# Side-chain changes in a minibinder for an MD-2-related protein

The target was the MD-2-related lipid-recognition domain-containing protein from Sophophora.

Target sequence: MNVVWRMNVYPLFIWTILIGNARAKMDAYFTKMDCINHMPGLMQNVSCRLDRKSHVTSSFSVEFALANTVKDVNGAYIFGVKRGSTVSNYTTMEINFCEALEALYSNYLLKMIADELRRVANFPLHCPFKKNIQFYIKDFTIDTKIIPSYVPEINFVSDCTLIVSQKKAFQLILYGQVSRRKAGR

Starting binder: MKRFSLAFLAIFLANLKVIEKMAKSNPDYDPDDEDGYGEVTISQEEFFELLIETLEELLEEMEQ

A model of the two together, with the target as the first chain:
Amino acid sequence: MNVVWRMNVYPLFIWTILIGNARAKMDAYFTKMDCINHMPGLMQNVSCRLDRKSHVTSSFSVEFALANTVKDVNGAYIFGVKRGSTVSNYTTMEINFCEALEALYSNYLLKMIADELRRVANFPLHCPFKKNIQFYIKDFTIDTKIIPSYVPEINFVSDCTLIVSQKKAFQLILYGQVSRRKAGR
Amino acid sequence: MKRFSLAFLAIFLANLKVIEKMAKSNPDYDPDDEDGYGEVTISQEEFFELLIETLEELLEEMEQ
Repeated sequence: MNVVWRMNVYPLFIWTILIGNARAKMDAYFTKMDCINHMPGLMQNVSCRLDRKSHVTSSFSVEFALANTVKDVNGAYIFGVKRGSTVSNYTTMEINFCEALEALYSNYLLKMIADELRRVANFPLHCPFKKNIQFYIKDFTIDTKIIPSYVPEINFVSDCTLIVSQKKAFQLILYGQVSRRKAGR
Repeated sequence: MKRFSLAFLAIFLANLKVIEKMAKSNPDYDPDDEDGYGEVTISQEEFFELLIETLEELLEEMEQ
């Protein structure tokens, strides 16, 4: 057990116990998206779209503007996993988005994520989020050809809530799944 | 690895890593129990550390 645990420094290795059976490629896609405008007086021009371009390619888009400049944006992030028909396992994280924006550029590996996101989004490098700018994420895409075969089959939920002045302002819930591609596909 | 999928994959795997750590560190955790499903709180700093680790692992796999 300890030897396996130390040899499993990489989290993906625990999921690879199925490697002997997992030669097929994996598919991952968004299955559903819910957008909730909790604060219509602040969040304006809200638009959300989920596109399933194929059974192996999906994307989402989100847009909004702010009626007032916001200096501090906090949030709550919940990630849940469901294997089979029941039971969700959750991670919860309180987010300071102003700090997160800065942190993404503090490390060259995180900067790779930031650069990828900026190709589809126009969020600022740091706070504040200025009023009357249409912020967006356009066509954030999953390309399933890159999912390692040792990732387990799961259904997931990603629930992100933006919090302004200690009140929920906007909430985006993305549902998705990772499944094994059938042989011959 | 391609450009638009790195962010999703890294974030997704980092989240799975958090759940895996919960499963190994909490004897009361039961992923099959509908009334006692696992929940773990992680700080933003800890999550970013896991994200960096995940990115290192992904990049090594792509270069092999």

All structures and binding outcomes here were computed, and none was measured.

## The first helix and nearby loops

Trial 1 made the replacements N15→Q/L16→F in the binder's first helix. N15 had hydrogen-bonded to the target's Y77 and rested on F79, while L16 grazed F79, V81 and I154. Basically, the pair pushed predicted binding downward. F16 reached the target's V151, P152 and I154, but Q15 lost the hydrogen bond, which the extra packing may not have repaid.

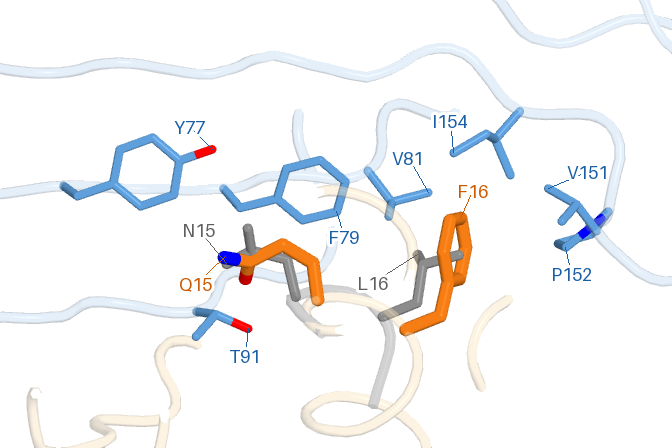
N15→Q/L16→F near the target's Y77, F79 and I154, with old side chains gray, new ones orange and target residues blue. Dashes in these pictures mark polar contacts in a single prediction; the description keeps to bonds found in a majority of the models.

Trial 2 was S5→Y/A10→M/N15→Y. Loop residue S5 had hydrogen-bonded to the target's E116 and D143, A10 skimmed I113, and N15 bonded to Y77. Placed in the parent sequence, these shifted predicted binding very unfavorably. Both tyrosines traded hydrogen bonds for packing, and M10 gained nothing. The binder moved, and the backbone of its L6 and A7 let go of the target's E116, suggesting too much bulk.

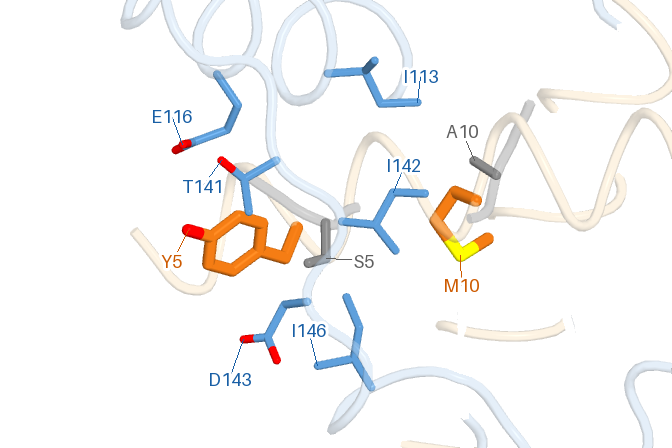
S5→Y and A10→M beside the target's I113, E116 and D143.

Trial 3 tried F4→R/F12→M. Loop residue F4 had hardly met the target, whereas F12 lay against its F79, V151, I154, F156 and V178. Once these were introduced, the binder was predicted to bind more tightly, and this became the parent sequence. R4 formed a salt bridge with the target's D143 and a backbone hydrogen bond to R119, while M12 kept F79, F156 and V178. Charge pairing or methionine's flexible fit could each have helped.

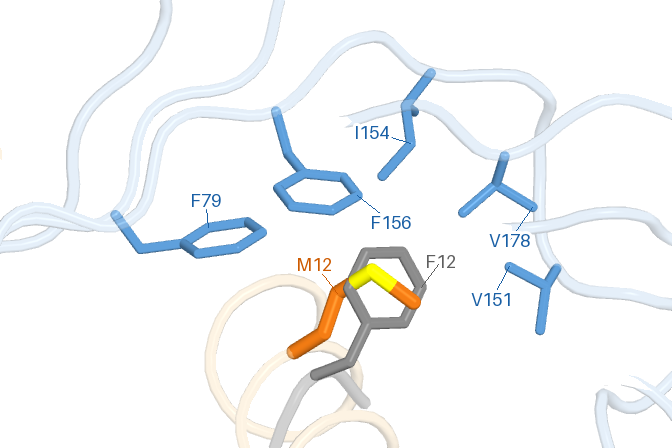
F12→M among the target's F79, F156 and V178.

Trial 4 was N15→S/G36→D. N15 now touched the target's F79 and hydrogen-bonded to T91, and loop residue G36 had no lasting contact. The modelled interaction with this variant was essentially unaffected, so the parent stayed. S15 kept F79 and a hydrogen bond to T91, now involving backbone, while D36 stayed free. A small polar residue seemed sufficient at 15.

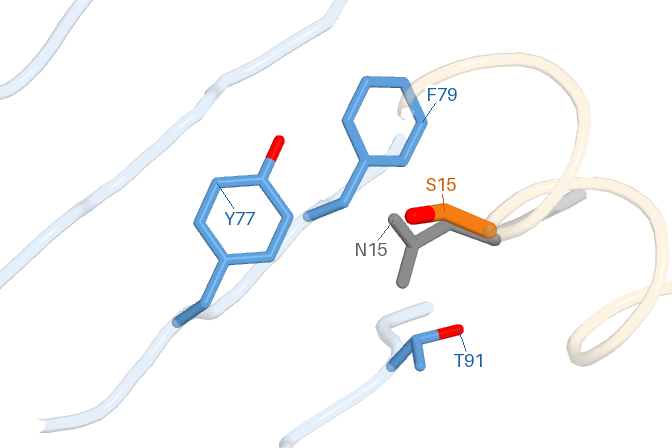
N15→S next to the target's Y77, F79 and T91.

## The strand pairing and second helix

Trial 5 combined D35→N/I52→V/L59→V. Loop residue D35 had no stable partner; in the second helix, I52 sat on the target's N107 and L110, and L59 on L109 and M112. Basically, predicted binding went nowhere, and the set was dropped. N35 brushed the target's S88, V52 kept both partners and V59 kept M112, so smaller hydrophobic residues apparently sufficed.

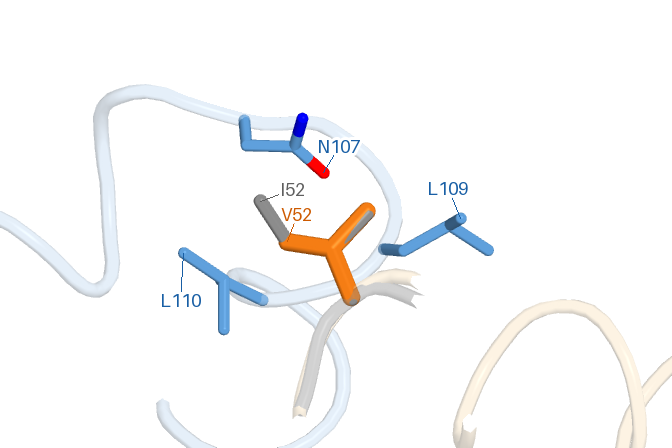
I52→V against the target's N107 and L110.

Trial 6 was E39→K/L55→A. E39, on the binder's strand, had lain across the target's Y90 and T92 and hydrogen-bonded to T92. L55 had nestled against L109, L110 and I113. In the parent sequence, the pair shifted computed binding unfavorably. Both new side chains made only glancing contact. Alanine was probably too short for that hydrophobic patch, though the charge reversal could also have contributed.

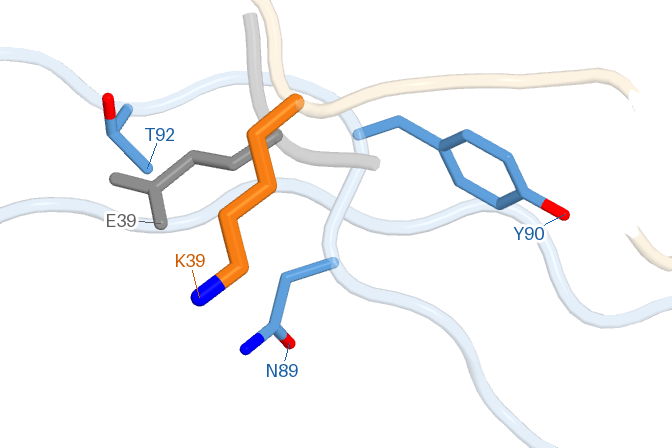
E39→K beside the target's Y90 and T92.

Trial 7 tried D33→Q/G38→F/L55→A. D33 had been free, G38 lightly touched the target's Y90 just before the strand, and L55 covered the L109 patch. With these introduced, the binder became a much weaker one in the prediction. Q33 stayed free, and F38 made backbone hydrogen bonds with the target's S88 and Y90, but A55 again left its patch poorly covered. Losing glycine's flexibility may have added strain.

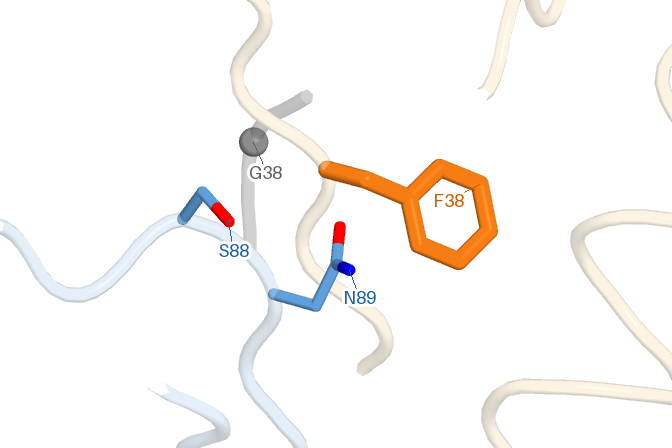
G38→F near the target's S88 and N89.

## Packing along both helices

Trial 8 was L16→F/I19→V. L16 had rested on the target's F79 and I154, and I19 on N89 and T91. The predicted interaction suffered badly. F16 added the target's V151, but V19 scarcely reached T91. Both variants carrying F16 had lost ground, so the ring may have crowded the helix, with lost packing at 19 perhaps compounding that.

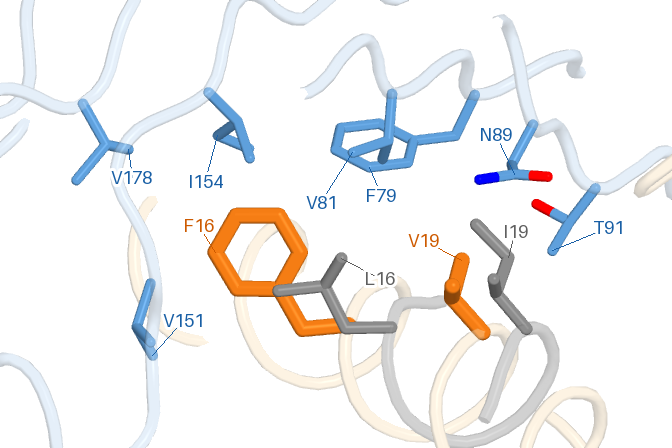
L16→F/I19→V facing the target's F79, T91, V151 and I154.

Trial 9 made R3→W/V40→Q/L55→Y. R3 had lain against the target's like-charged R119, V40 paired through its backbone with Y90 and T92, and L55 contacted L109, L110 and I113. Basically, the set pushed modelled binding down. W3 removed the charge repulsion, Q40 kept the pairing, and Y55 left the target's L110 while reaching M112 and E116. The binder's R4 lost its salt bridge, so the new rings may have unsettled the N-terminal loop.

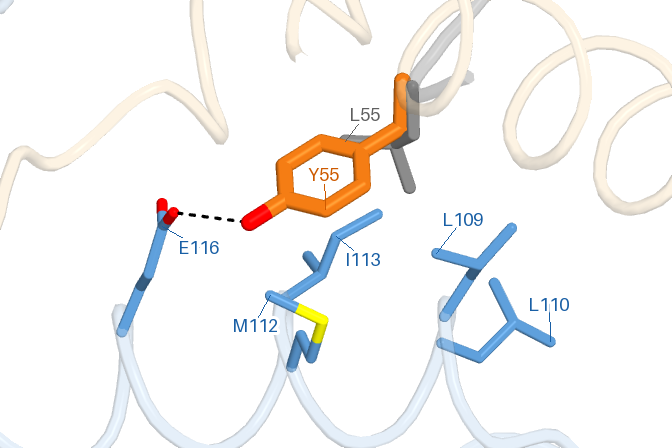
L55→Y among the target's L109, M112, I113 and E116.

Trial 10 was R4→S/I19→Y/L59→E. R4 had engaged the target's R119, D143 and I146, I19 touched N89 and T91, and L59 touched L109 and M112. Placed in the parent, these moved predicted binding unfavorably. Y19 hydrogen-bonded to the target's backbone at F79 and N89, but S4 and E59 barely made contact. Losing a salt bridge and putting charge beside a hydrophobic surface were both plausible costs.

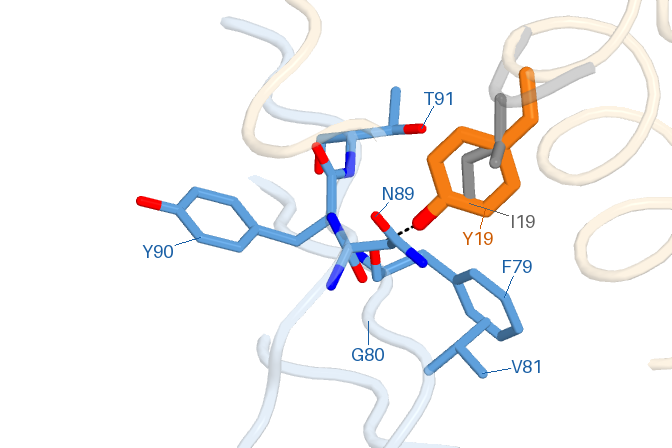
I19→Y near the target's F79, V81, N89 and Y90.

Trial 11 tried R4→K/A7→S/F8→G. R4 had paired with the target's D143, A7 sat against I113 and F140, and F8 was surrounded by F30, F140, I142, F156 and S158. Once these went in, the binder was expected to bind more weakly. K4 lost the salt bridge, S7 added a hydrogen bond to the target's E116, and G8 vacated the pocket. That cavity, along with glycine's poor helix propensity, was the likeliest cause.

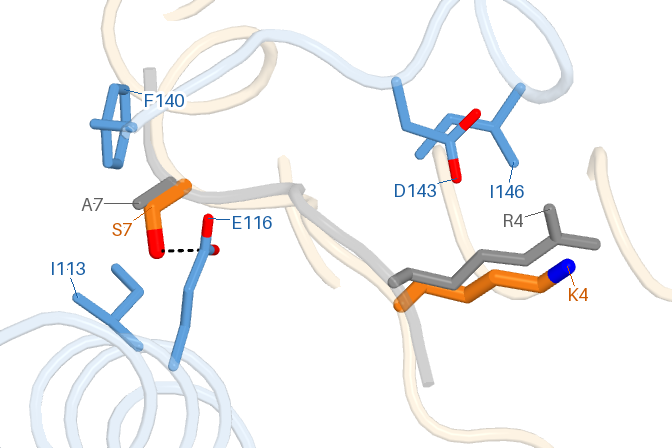
R4→K and A7→S near the target's E116, F140 and D143.

Trial 12 was D32→N/L55→A. Loop residue D32 had no regular contact, and L55 lay on the target's L109, L110 and I113. The computed interaction suffered. N32 stayed free, A55 only skimmed the patch, and the binder's R4 lost its salt bridge. With the other replacement away from the interface, this was the clearest sign that leucine's packing mattered.

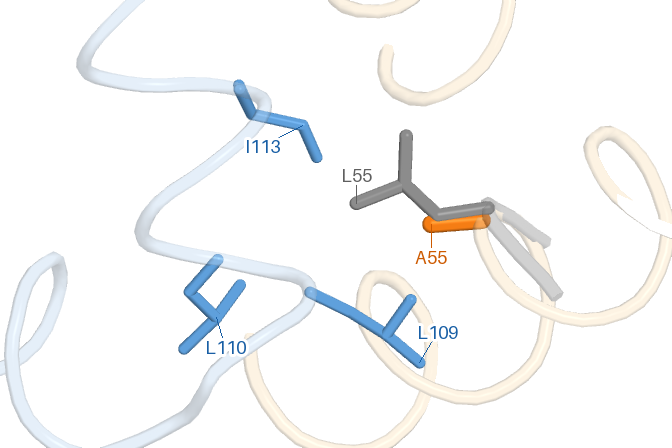
L55→A opposite the target's L109, L110 and I113.

## Around the target's edge strand

Trial 13 paired N15→S/I42→V. N15 had contacted the target's F79 and T91, and I42 hydrogen-bonded to T92 backbone to backbone. Basically, this left predicted binding where it was, and the parent stayed. S15 behaved as before, and V42 kept the pairing while touching the target's M93. Valine, also beta-branched, probably suited the strand equally well.

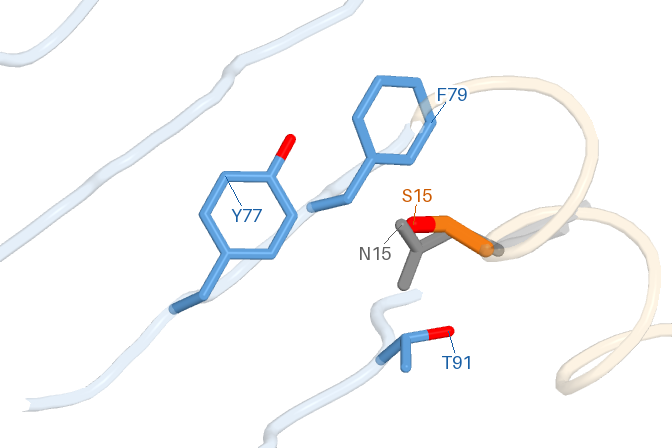
N15→S beside the target's F79 and T91.

Trial 14 was E39→Q/I42→V/Q44→R. E39 and I42 had hydrogen-bonded to the target's T92, while Q44, early in the second helix, touched I95 and bonded to the backbone of N96. In the parent sequence, these shifted modelled binding unfavorably. Q39 bonded to the target's Y90 instead, V42 kept its pairing, and R44 reached A100 but lost N96. Since V42 had been tolerated, suspicion fell on the changed polar contacts.

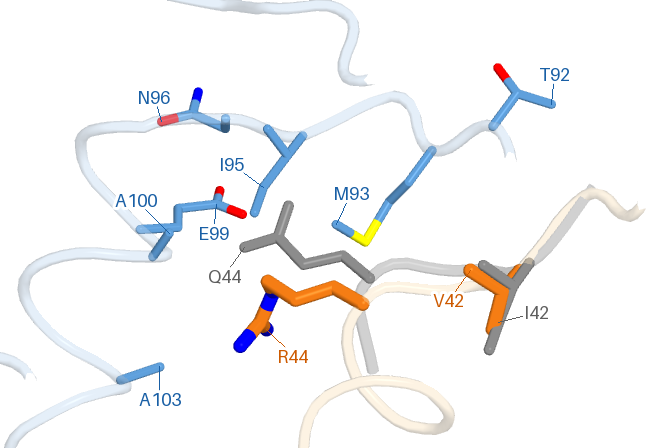
I42→V and Q44→R along the target's T92, M93, I95 and N96.

## The loops and first helix

Trial 15 tried S5→G/E39→K. S5 had hydrogen-bonded to the target's T141 and D143, and E39 to T92. With both introduced, the binder was predicted to be neither tighter nor weaker, and neither was kept. G5 bonded through its backbone to the target's E116 and D143, and the binder's R3 formed a salt bridge with D143. K39 still lay on the target's Y90 and T92, which hinted that L55→A had been the greater cost in trial 6.

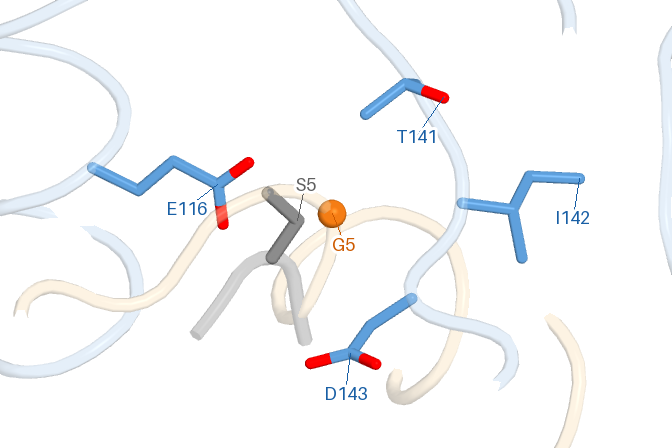
S5→G near the target's E116, T141 and D143.

Trial 16 was S5→G/D32→N/D35→G. S5 had held the target's T141 and D143, and neither aspartate had a persistent contact. The predicted interaction benefited, making this the new parent sequence. G5 again bonded to the target's E116 and D143, N32 stayed free, and G35 brushed R83, S88 and N89. The binder's M22 also settled onto N89. More flexible, less acidic loops may have seated better, but no replacement was tested alone.

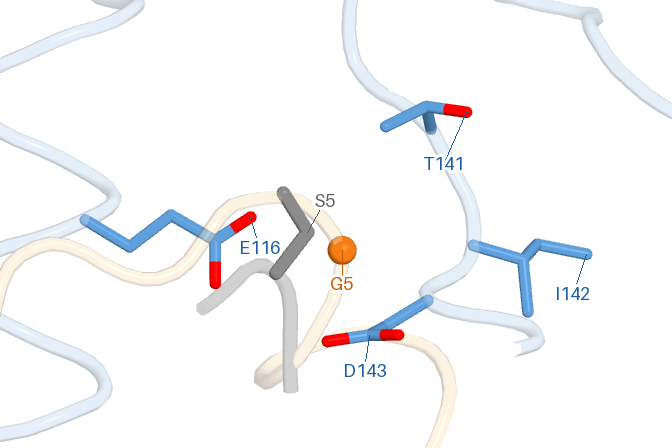
S5→G beside the target's E116, I142 and D143.

Trial 17 combined N15→Y/M22→D/L59→V. N15 had touched the target's F79 and bonded to T91, M22 rested on N89, and L59 grazed L109 and M112. Basically, these drove computed binding downward. V59 met the target's M112, but D22 lost contact, and Y15 swapped its hydrogen bond for packing on Y77, F79 and T91. Every enlargement at 15 had accompanied a decline, suggesting limited room.

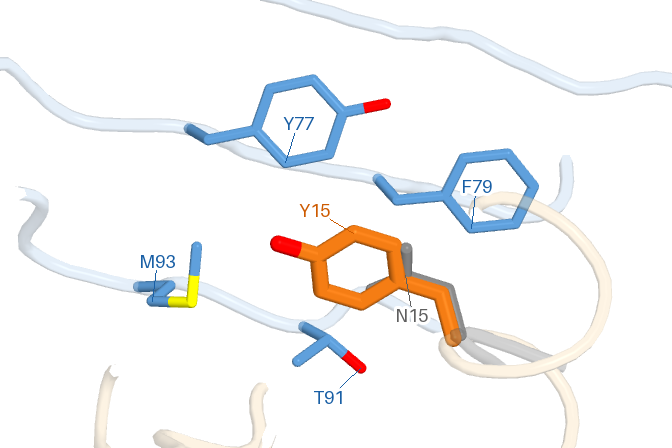
N15→Y among the target's Y77, F79 and T91.

Trial 18 was I19→Y/I42→V. I19 had fitted against the target's F79, N89, Y90 and T91, and I42 paired with T92 and touched M93. Placed in the parent, they shifted predicted binding unfavorably. V42 kept its contacts, and Y19 bonded to the target's backbone at N89 and Y90, but the binder's N15, L16 and M22 each lost a contact. Tyrosine probably disturbed the helix's fit.

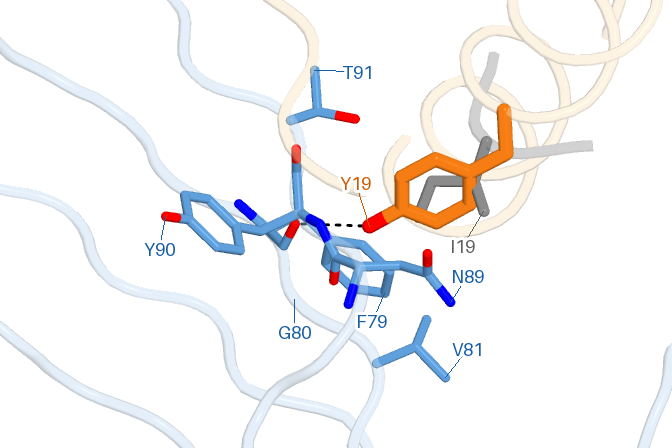
I19→Y against the target's V81, N89 and Y90.

## The whole interface

The best design came from trial 16 and carried F4→R/S5→G/F12→M/D32→N/D35→G. It was predicted to bind far better than the start, with a confidently modelled interface.

Final binder: MKRRGLAFLAIMLANLKVIEKMAKSNPDYDPNDEGGYGEVTISQEEFFELLIETLEELLEEMEQ

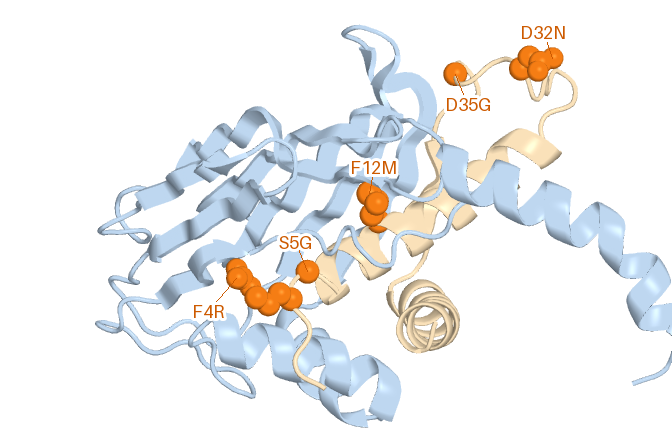
The final complex, with the target pale blue, the binder pale orange and changed side chains as orange spheres.

The predictions favored a hydrophobic first helix, with a large ring at binder position 8 near the target's F140 and F156, and methionine, leucine and isoleucine at 12, 16 and 19 around F79. Position 15 suited a small polar residue. On the second helix, L55 appeared important for the target's L109, L110 and I113, alongside the untested F48 and L51, while 52 and 59 tolerated valine.

The favored polar features were backbone pairing of binder residues 38 to 42 with the target's S88 to T92, Q44 near N96, and backbone bonds from residues 5 to 7 to E116. The best design also had arginine at 4 and glycine at 5 and 35, although R4's salt bridge did not persist. The predictions argued against aromatics at 15, 16, 19 and 55, and against shrinking 8, 19 or 55. Extra contacts from a larger side chain rarely seemed to repay disturbing its neighbors.